User: The target is a DUF5655 domain-containing protein from Rhodococcus.

Target sequence: MSAAIDEYLAGKDPDATERLLQFRDLVLACGEVDERVHRTEIAWARARVFAAAFIYSSRLEIALDLRRRVHHPQLREAFPTTKTVITHRLTITSGDQLDDTLAALLAEAYDTVGPGTRTR

Starting nanobody, numbered sequentially along the chain: QVQLQESGGGLVQAGDSLRLSCTTSGSTFIIDENGWFRQAPGEEREFGASIDSDGKIDYADSVKGRFTISRDNAKNTVYLQMNSLKAEDTAVYYCAALITILNEDGFERQYWGQGTQVTVSS

Modelled complex:
Amino acid sequence: MSAAIDEYLAGKDPDATERLLQFRDLVLACGEVDERVHRTEIAWARARVFAAAFIYSSRLEIALDLRRRVHHPQLREAFPTTKTVITHRLTITSGDQLDDTLAALLAEAYDTVGPGTRTR
Amino acid sequence: QVQLQESGGGLVQAGDSLRLSCTTSGSTFIIDENGWFRQAPGEEREFGASIDSDGKIDYADSVKGRFTISRDNAKNTVYLQMNSLKAEDTAVYYCAALITILNEDGFERQYWGQGTQVTVSS
């Protein structure tokens, strides 16, 4: 685990930290990805950011970008960020919410948004 | 390290025009796409207009023919000229940009302004 992610996690809620590390494992399982730790969030990108997460209090908040609008029980909001990309924000409060359905959506984000706009 | 700042909102009468501006500042960057989005009270944010790095422009059907997006690359400023305003255009208008920051890892990321209120009274 990098020094940057350790610094982000310092002082954070233990349960939310566990959820973030579980989510991170799902993102890293998609393939080659760049992880960037900012003061207020962690973002994952190929050529373009396709997923992000942050801890607020005891909750894990995640974002994933798709080229379509999807439904999900944990969905808090969805909105377009470009003409073709929809950001989906989900609130995660337990490990069973980090499931195969979410992993499939992350893989879709990785494949369809992660490549960005400048190639192909 | 990158900030978008909208200006030009306000209260106007139906049929009036307004011009919104959005300036991008901060680190060395490339703007891959600029866009204007809006959110009316009680509704989800929706796409309004976009202009990409090649100059390709797209509009939502609800604003075609009335709104014009344009860009001044020298000033890193994007504009939204809003003509023939209707009460239905009342919303907070958000500037957005897909940006690559050159002094970082060079990946594309979406940035948002804080929004500017446009209110159209009948």

Advisor: All structures here are modelled, and binding effects are predicted from those interfaces rather than measured.

User: The first round is E108D, in the binder's CDR3. Glu108 pairs its backbone with target Ala47 and Val49, rests against Arg48 and Gly116, hydrogen-bonds to Thr117 and salt-bridges Arg118. Is the variant expected to bind less well than the starting design?

Advisor: Yes, weaker binding is predicted, so the starting design stays. The variant cannot be placed reliably. Aspartate keeps the charge but may be too short to reach the same partners.

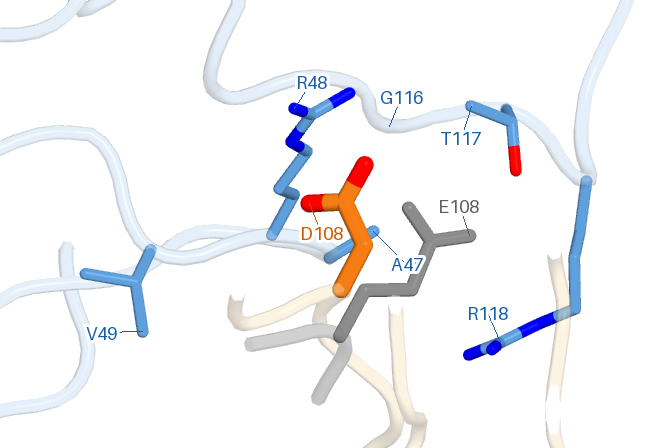
E108D laid onto the earlier pose, with the old side chain gray, the new one orange and target residues, including Arg48, Thr117 and Arg118, blue. Only one of the repeated predictions is pictured each time, with dashes for its possible hydrogen bonds; the text follows the consensus of the predictions, so the two can differ.

User: F107W+E108D combines that mutation with one at binder Phe107, which lies against target Arg36, Ala45, Ala47 and Val49. Is this variant worth pursuing for binding?

Advisor: No, it is predicted to bind far worse, and no dependable pose emerges. The drop exceeds that of E108D alone, suggesting that the bulkier tryptophan adds a problem of its own.

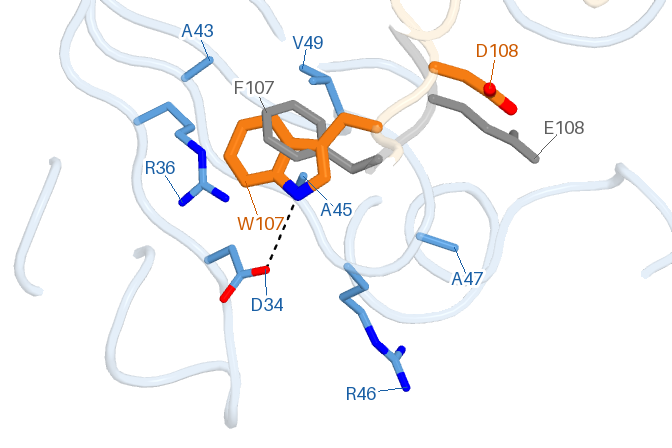
F107W+E108D, with target Asp34, Arg36, Ala45 and Val49.

User: Consider G106N+F107I. Besides replacing Phe107, it changes binder Gly106, which only grazes target Ala47 and Arg118. Does it raise, lower or preserve predicted binding?

Advisor: It raises predicted binding greatly, and both mutations are carried forward. Asn106 just brushes target Ala47. Ile107 keeps Arg36 and Ala45 while trading Ala47 and Val49 for Asp34 and Arg48, and binder Glu33 gains a hydrogen bond to the backbone of target Lys83. A compact branched side chain may fit these strands better, or replacing glycine may steady the loop, but neither mutation can be credited alone.

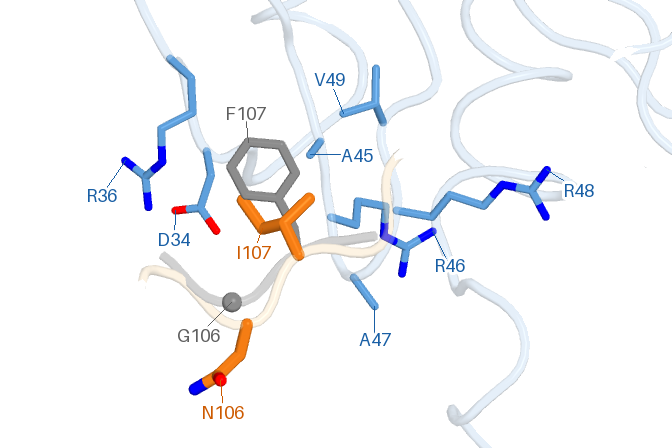
G106N+F107I, with target Asp34, Arg36, Ala45 and Arg48.

User: Binder Asp32, in CDR1, forms a salt bridge with target Arg118, and Ile107 sits as just described. Is predicted binding lost with D32Y+I107L?

Advisor: Yes, predicted binding declines sharply. Tyr32 lies against target Thr117 with no salt bridge, and Leu107 keeps Asp34, Arg36 and Ala45 but leaves Arg48. The missing charge pair, the altered branching or both could be responsible.

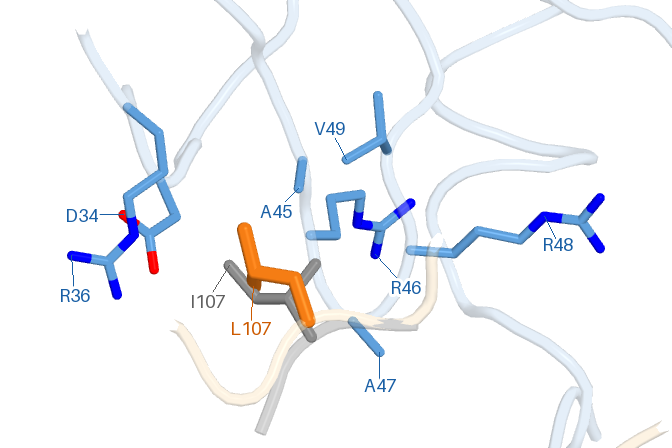
I107L, with target Asp34, Arg36, Ala45 and Arg48.

User: In the best design so far, Glu108 retains its backbone pairing and packing, and hydrogen-bonds to target Thr117 and the Arg118 backbone. Is the E108T variant expected to bind less well?

Advisor: Yes, weaker binding is expected. Thr108 still pairs with target Ala47 and Val49 and touches Arg48, but loses Gly116, Thr117 and Arg118. Like aspartate, threonine is probably too short to span both target loops.

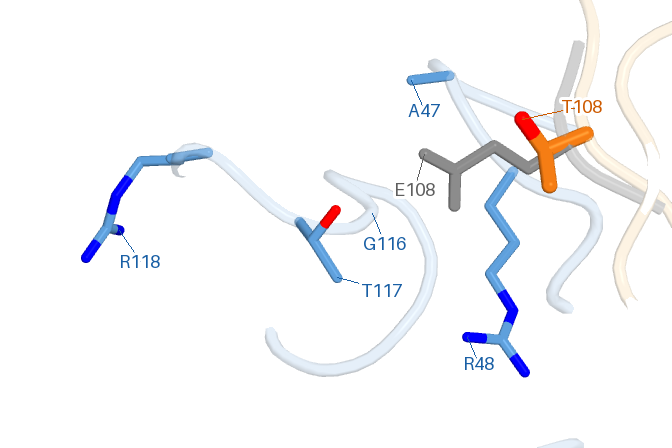
E108T, with target Arg48, Gly116, Thr117 and Arg118.

User: Binder Arg109, in CDR3, initially touched target His38, Glu41 and Val49, but now sits near the similarly charged Arg36. Is R109Y worth pursuing for binding?

Advisor: No, it is expected to bind far worse. Its placement is too uncertain for contacts to explain why. Any relief from charge repulsion may be outweighed by the difficulty of fitting a rigid ring where a flexible chain was.

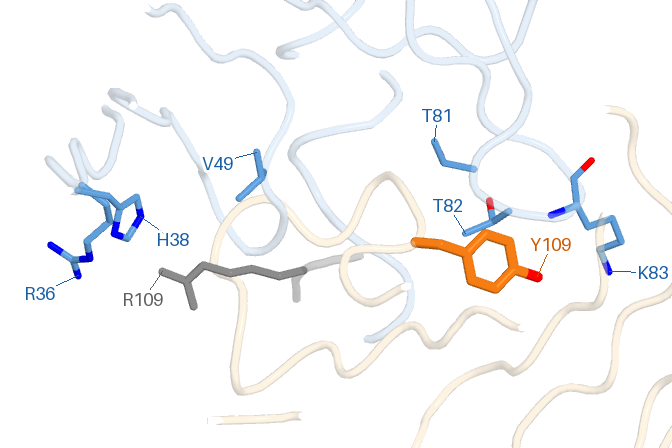
R109Y laid onto the earlier pose, with target Arg36, His38 and Val49.

User: Consider I107M, replacing the binder isoleucine that meets target Asp34, Arg36, Ala45 and Arg48. Does it raise, lower or preserve computed binding?

Advisor: It lowers computed binding. Met107 touches target Arg36, Ala45 and Val49, giving up Asp34 and Arg48. Binder Phe47 gains target Pro80 and binder Arg109 regains His38, without making up the difference. Flexible methionine may hold this spot less firmly than isoleucine.

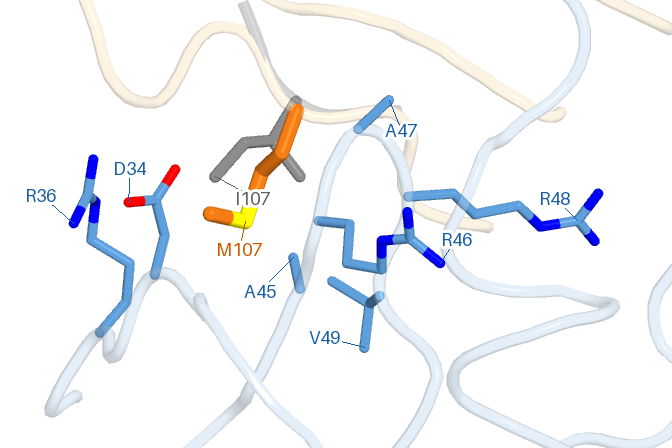
I107M, with target Asp34, Arg36, Ala45 and Val49.

User: Binder Ser50, in CDR2, makes only glancing contact with target Lys83. Is modelled binding lost with S50Q?

Advisor: No, it is predicted to stay about the same, so Ser50 remains. Gln50 reaches target Lys83 and hydrogen-bonds to its backbone, while binder Thr100 gains a bond to target Arg118. However, binder Glu33 loses its own bond to the Lys83 backbone, so one interaction may simply replace another.

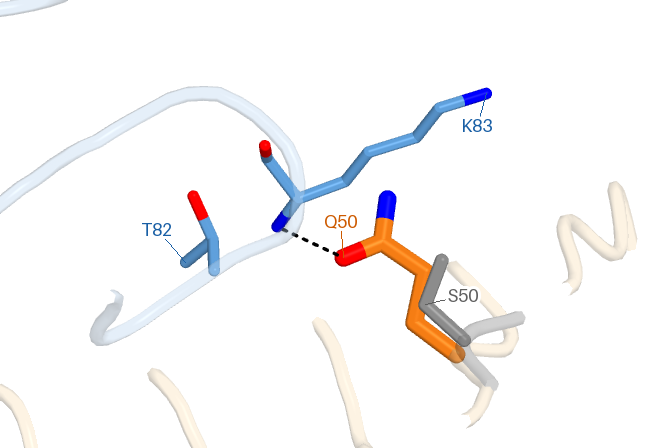
S50Q, with target Thr82 and Lys83.

User: E108Q removes the charge from binder Glu108, which links target Ala47, Arg48 and Val49 with the loop around Thr117. Is the variant expected to bind less well than the best design so far?

Advisor: No, better binding is predicted, and E108Q is kept. Gln108 preserves the backbone pairing and the hydrogen bonds to target Thr117, and lies against Arg48 and Arg118. Binder Thr100 and Asn106 also gain hydrogen bonds to Arg118. Given the aspartate and threonine results, reach and a polar tip seem to matter more than negative charge.

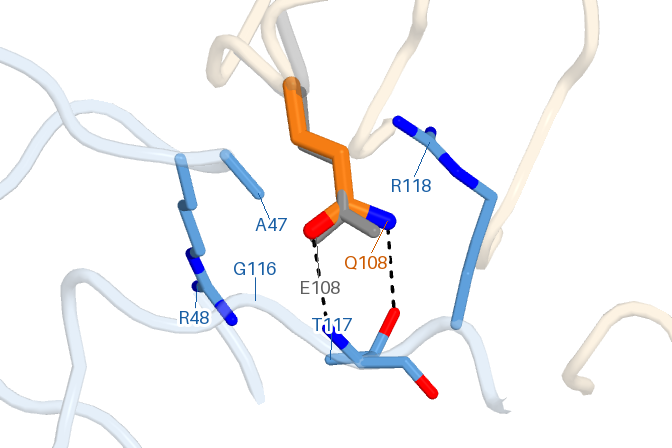
E108Q, with target Arg48, Thr117 and Arg118.

User: I107L now comes alone, with binder Ile107 still against target Asp34, Arg36, Ala45 and Arg48. Is it worth pursuing for binding?

Advisor: No, it is predicted to bind worse. Leu107 touches only target Arg36 and Ala45. Binder Asp105 exchanges its Arg36 salt bridge for a backbone hydrogen bond, and binder Asn106 loses its bond to Arg118. Leucine matches isoleucine in size, so this result and methionine's suggest that branching next to the backbone helps shape the loop.

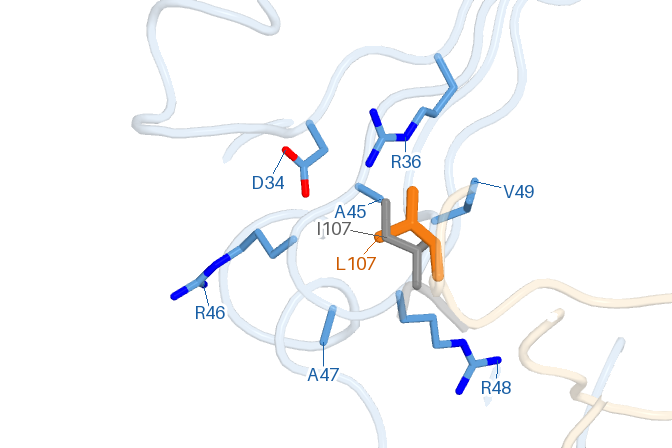
I107L, with target Asp34, Arg36, Ala45 and Arg48.

User: Consider D105T. Binder Asp105, in CDR3, leans on target Arg36 and forms a salt bridge with it. Does the mutation raise, lower or preserve modelled binding?

Advisor: It roughly preserves modelled binding and is not adopted. Thr105 still touches target Arg36 and hydrogen-bonds to it, although binder Ile107 and Gln108 lose some packing. A neutral polar partner can apparently stand in for the charged one.

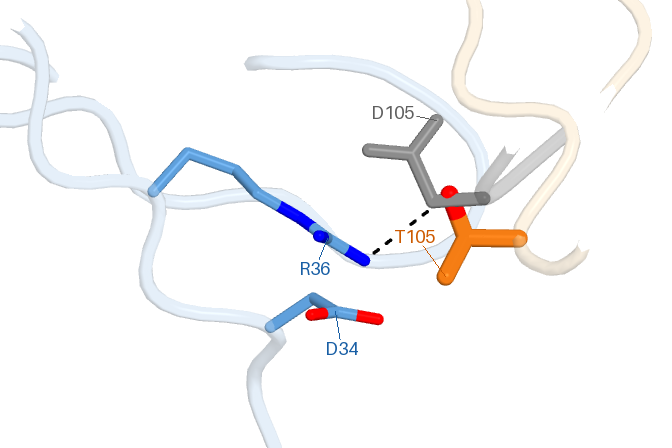
D105T, with target Asp34 and Arg36.

User: Binder Gln110, in CDR3, rests on target Thr81 and hydrogen-bonds to its backbone. Is computed binding lost with Q110T?

Advisor: No, a gain is predicted, and Q110T joins the best design so far. Thr110 touches target Thr81 without the hydrogen bond. Binder Arg45 and Leu98 gain contact with target Phe79 and Thr82, respectively, while binder Asp58 loses its Lys83 salt bridge and Ile107 leaves Arg48. The smaller side chain may let this stretch of the target settle closer.

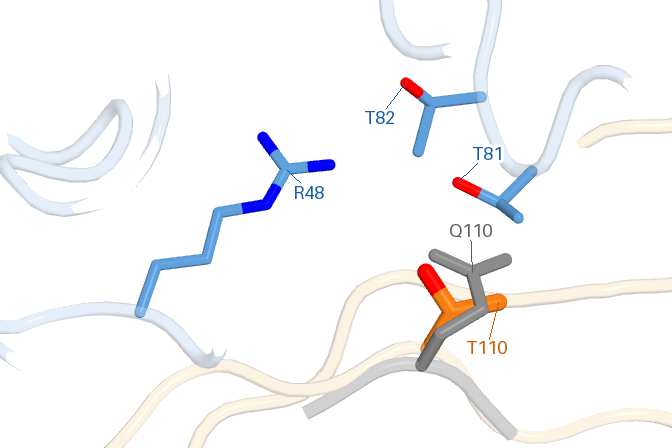
Q110T, with target Arg48, Thr81 and Thr82.

User: Binder Gln108 pairs with target Ala47 and Val49, touches Arg48 and Arg118, and hydrogen-bonds to Thr117. Is the Q108F variant expected to bind less well?

Advisor: Yes, much weaker binding is predicted. There is no trustworthy pose to inspect, but a phenyl ring cannot make glutamine's side-chain hydrogen bonds and may be too bulky between these loops.

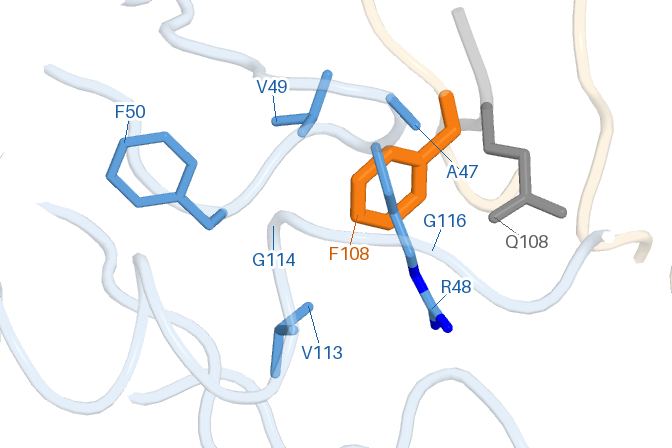
Q108F laid onto the earlier pose, with target Ala47, Arg48, Val49 and Gly116.

User: Binder Arg109 now hydrogen-bonds to target His38, salt-bridges Glu41 and lies along Val49. Is R109K worth pursuing?

Advisor: Not for binding, which is predicted to be about unchanged, so Arg109 stays. Lys109 keeps only target Val49, while binder Ile107 regains Arg48. Arginine's particular polar contacts look dispensable. Set beside the tyrosine result, this suggests that a long, flexible, positive side chain is enough.

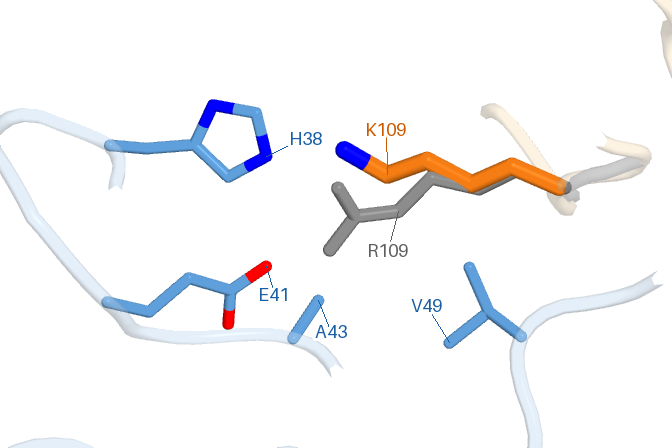
R109K, with target His38, Glu41 and Val49.

User: Consider D32N+L98R. Binder Asp32 salt-bridges target Arg118, and Leu98, in CDR3, sits against target Arg48 and Thr82. Does the pair raise, lower or preserve predicted binding?

Advisor: It lowers predicted binding greatly. Neither new residue keeps a stable contact, and the pose shifts. Binder Glu33 and Arg45 lose their partners, while binder Asp52 takes over the Arg118 salt bridge. Arg98 may be repelled by target Arg48, but its effect cannot be separated from that of neutralizing Asp32.

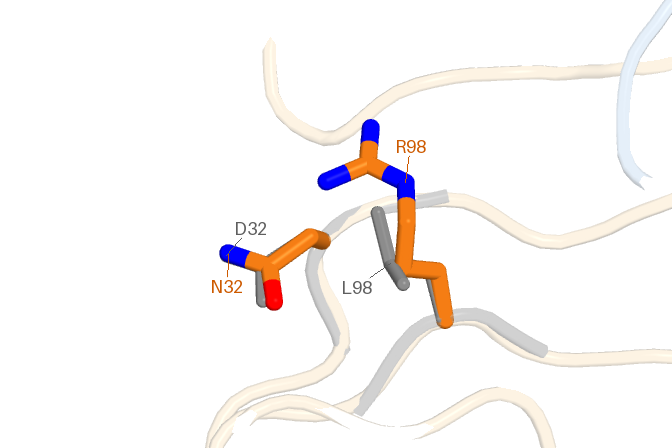
D32N+L98R, with the old binder laid onto the new pose.

User: Binder Leu98 touches target Arg48 and Thr82, and binder Thr110 touches Thr81. Is predicted binding lost with L98Q+T110L?

Advisor: Yes, computed binding declines steeply. Both positions keep those partners, and Gln98 even adds hydrogen bonds to target Arg48 and Thr117. Binder Arg109 loses His38 and Glu41 and approaches the positive target Arg36, though lysine gave up those same bonds harmlessly. Burying a polar group at 98 or crowding at 110 could be costly, but the contacts do not settle it.

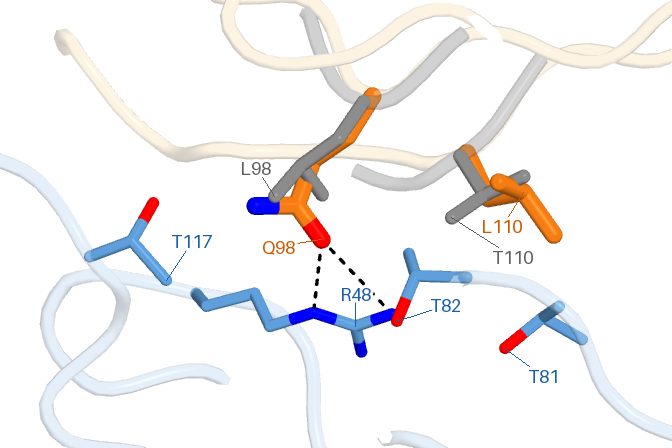
L98Q+T110L, with target Arg48, Thr81, Thr82 and Thr117.

User: Which design is best overall?

Advisor: It carries G106N+F107I+E108Q+Q110T, has a confidently modelled interface and is predicted to bind far better than the start.

Final sequence: QVQLQESGGGLVQAGDSLRLSCTTSGSTFIIDENGWFRQAPGEEREFGASIDSDGKIDYADSVKGRFTISRDNAKNTVYLQMNSLKAEDTAVYYCAALITILNEDNIQRTYWGQGTQVTVSS

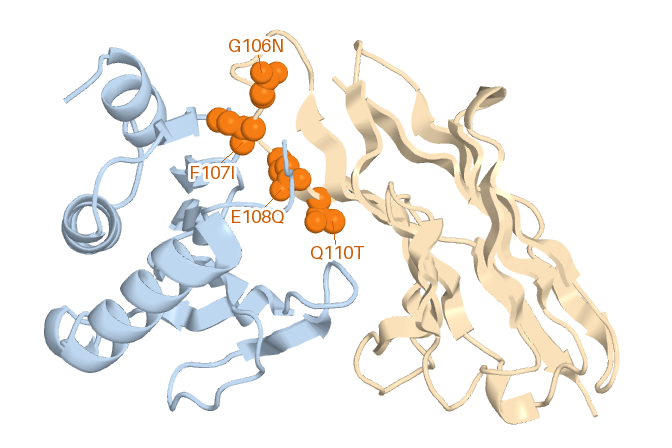
The whole final complex, with the target pale blue, the binder pale orange and side chains that differ from the start as orange spheres.

User: What does this target want from a binder?

Advisor: The predictions favor a CDR3 whose position 108 pairs its backbone with target Ala47 and Val49 and reaches Thr117 with a long polar side chain, preferably glutamine. They favor isoleucine at 107, introduced together with Asn106, against target Asp34, Arg36 and Ala45, and a small threonine at 110 against Thr81. Binder position 109 accepts arginine or lysine, and 105 accepts aspartate or threonine facing target Arg36.

Binder Asp32 and Leu98 seem worth retaining, although they are changed only in paired mutations. Framework Phe37, Arg45, Phe47 and Trp112 cover the target from Phe79 to Lys83, with no substitutes tested.

The predictions argue against aromatic rings at 108 or 109, short side chains at 108, and leucine, methionine or probably tryptophan at 107. Overall, they appear to reward shape and reach more than extra hydrogen bonds or salt bridges.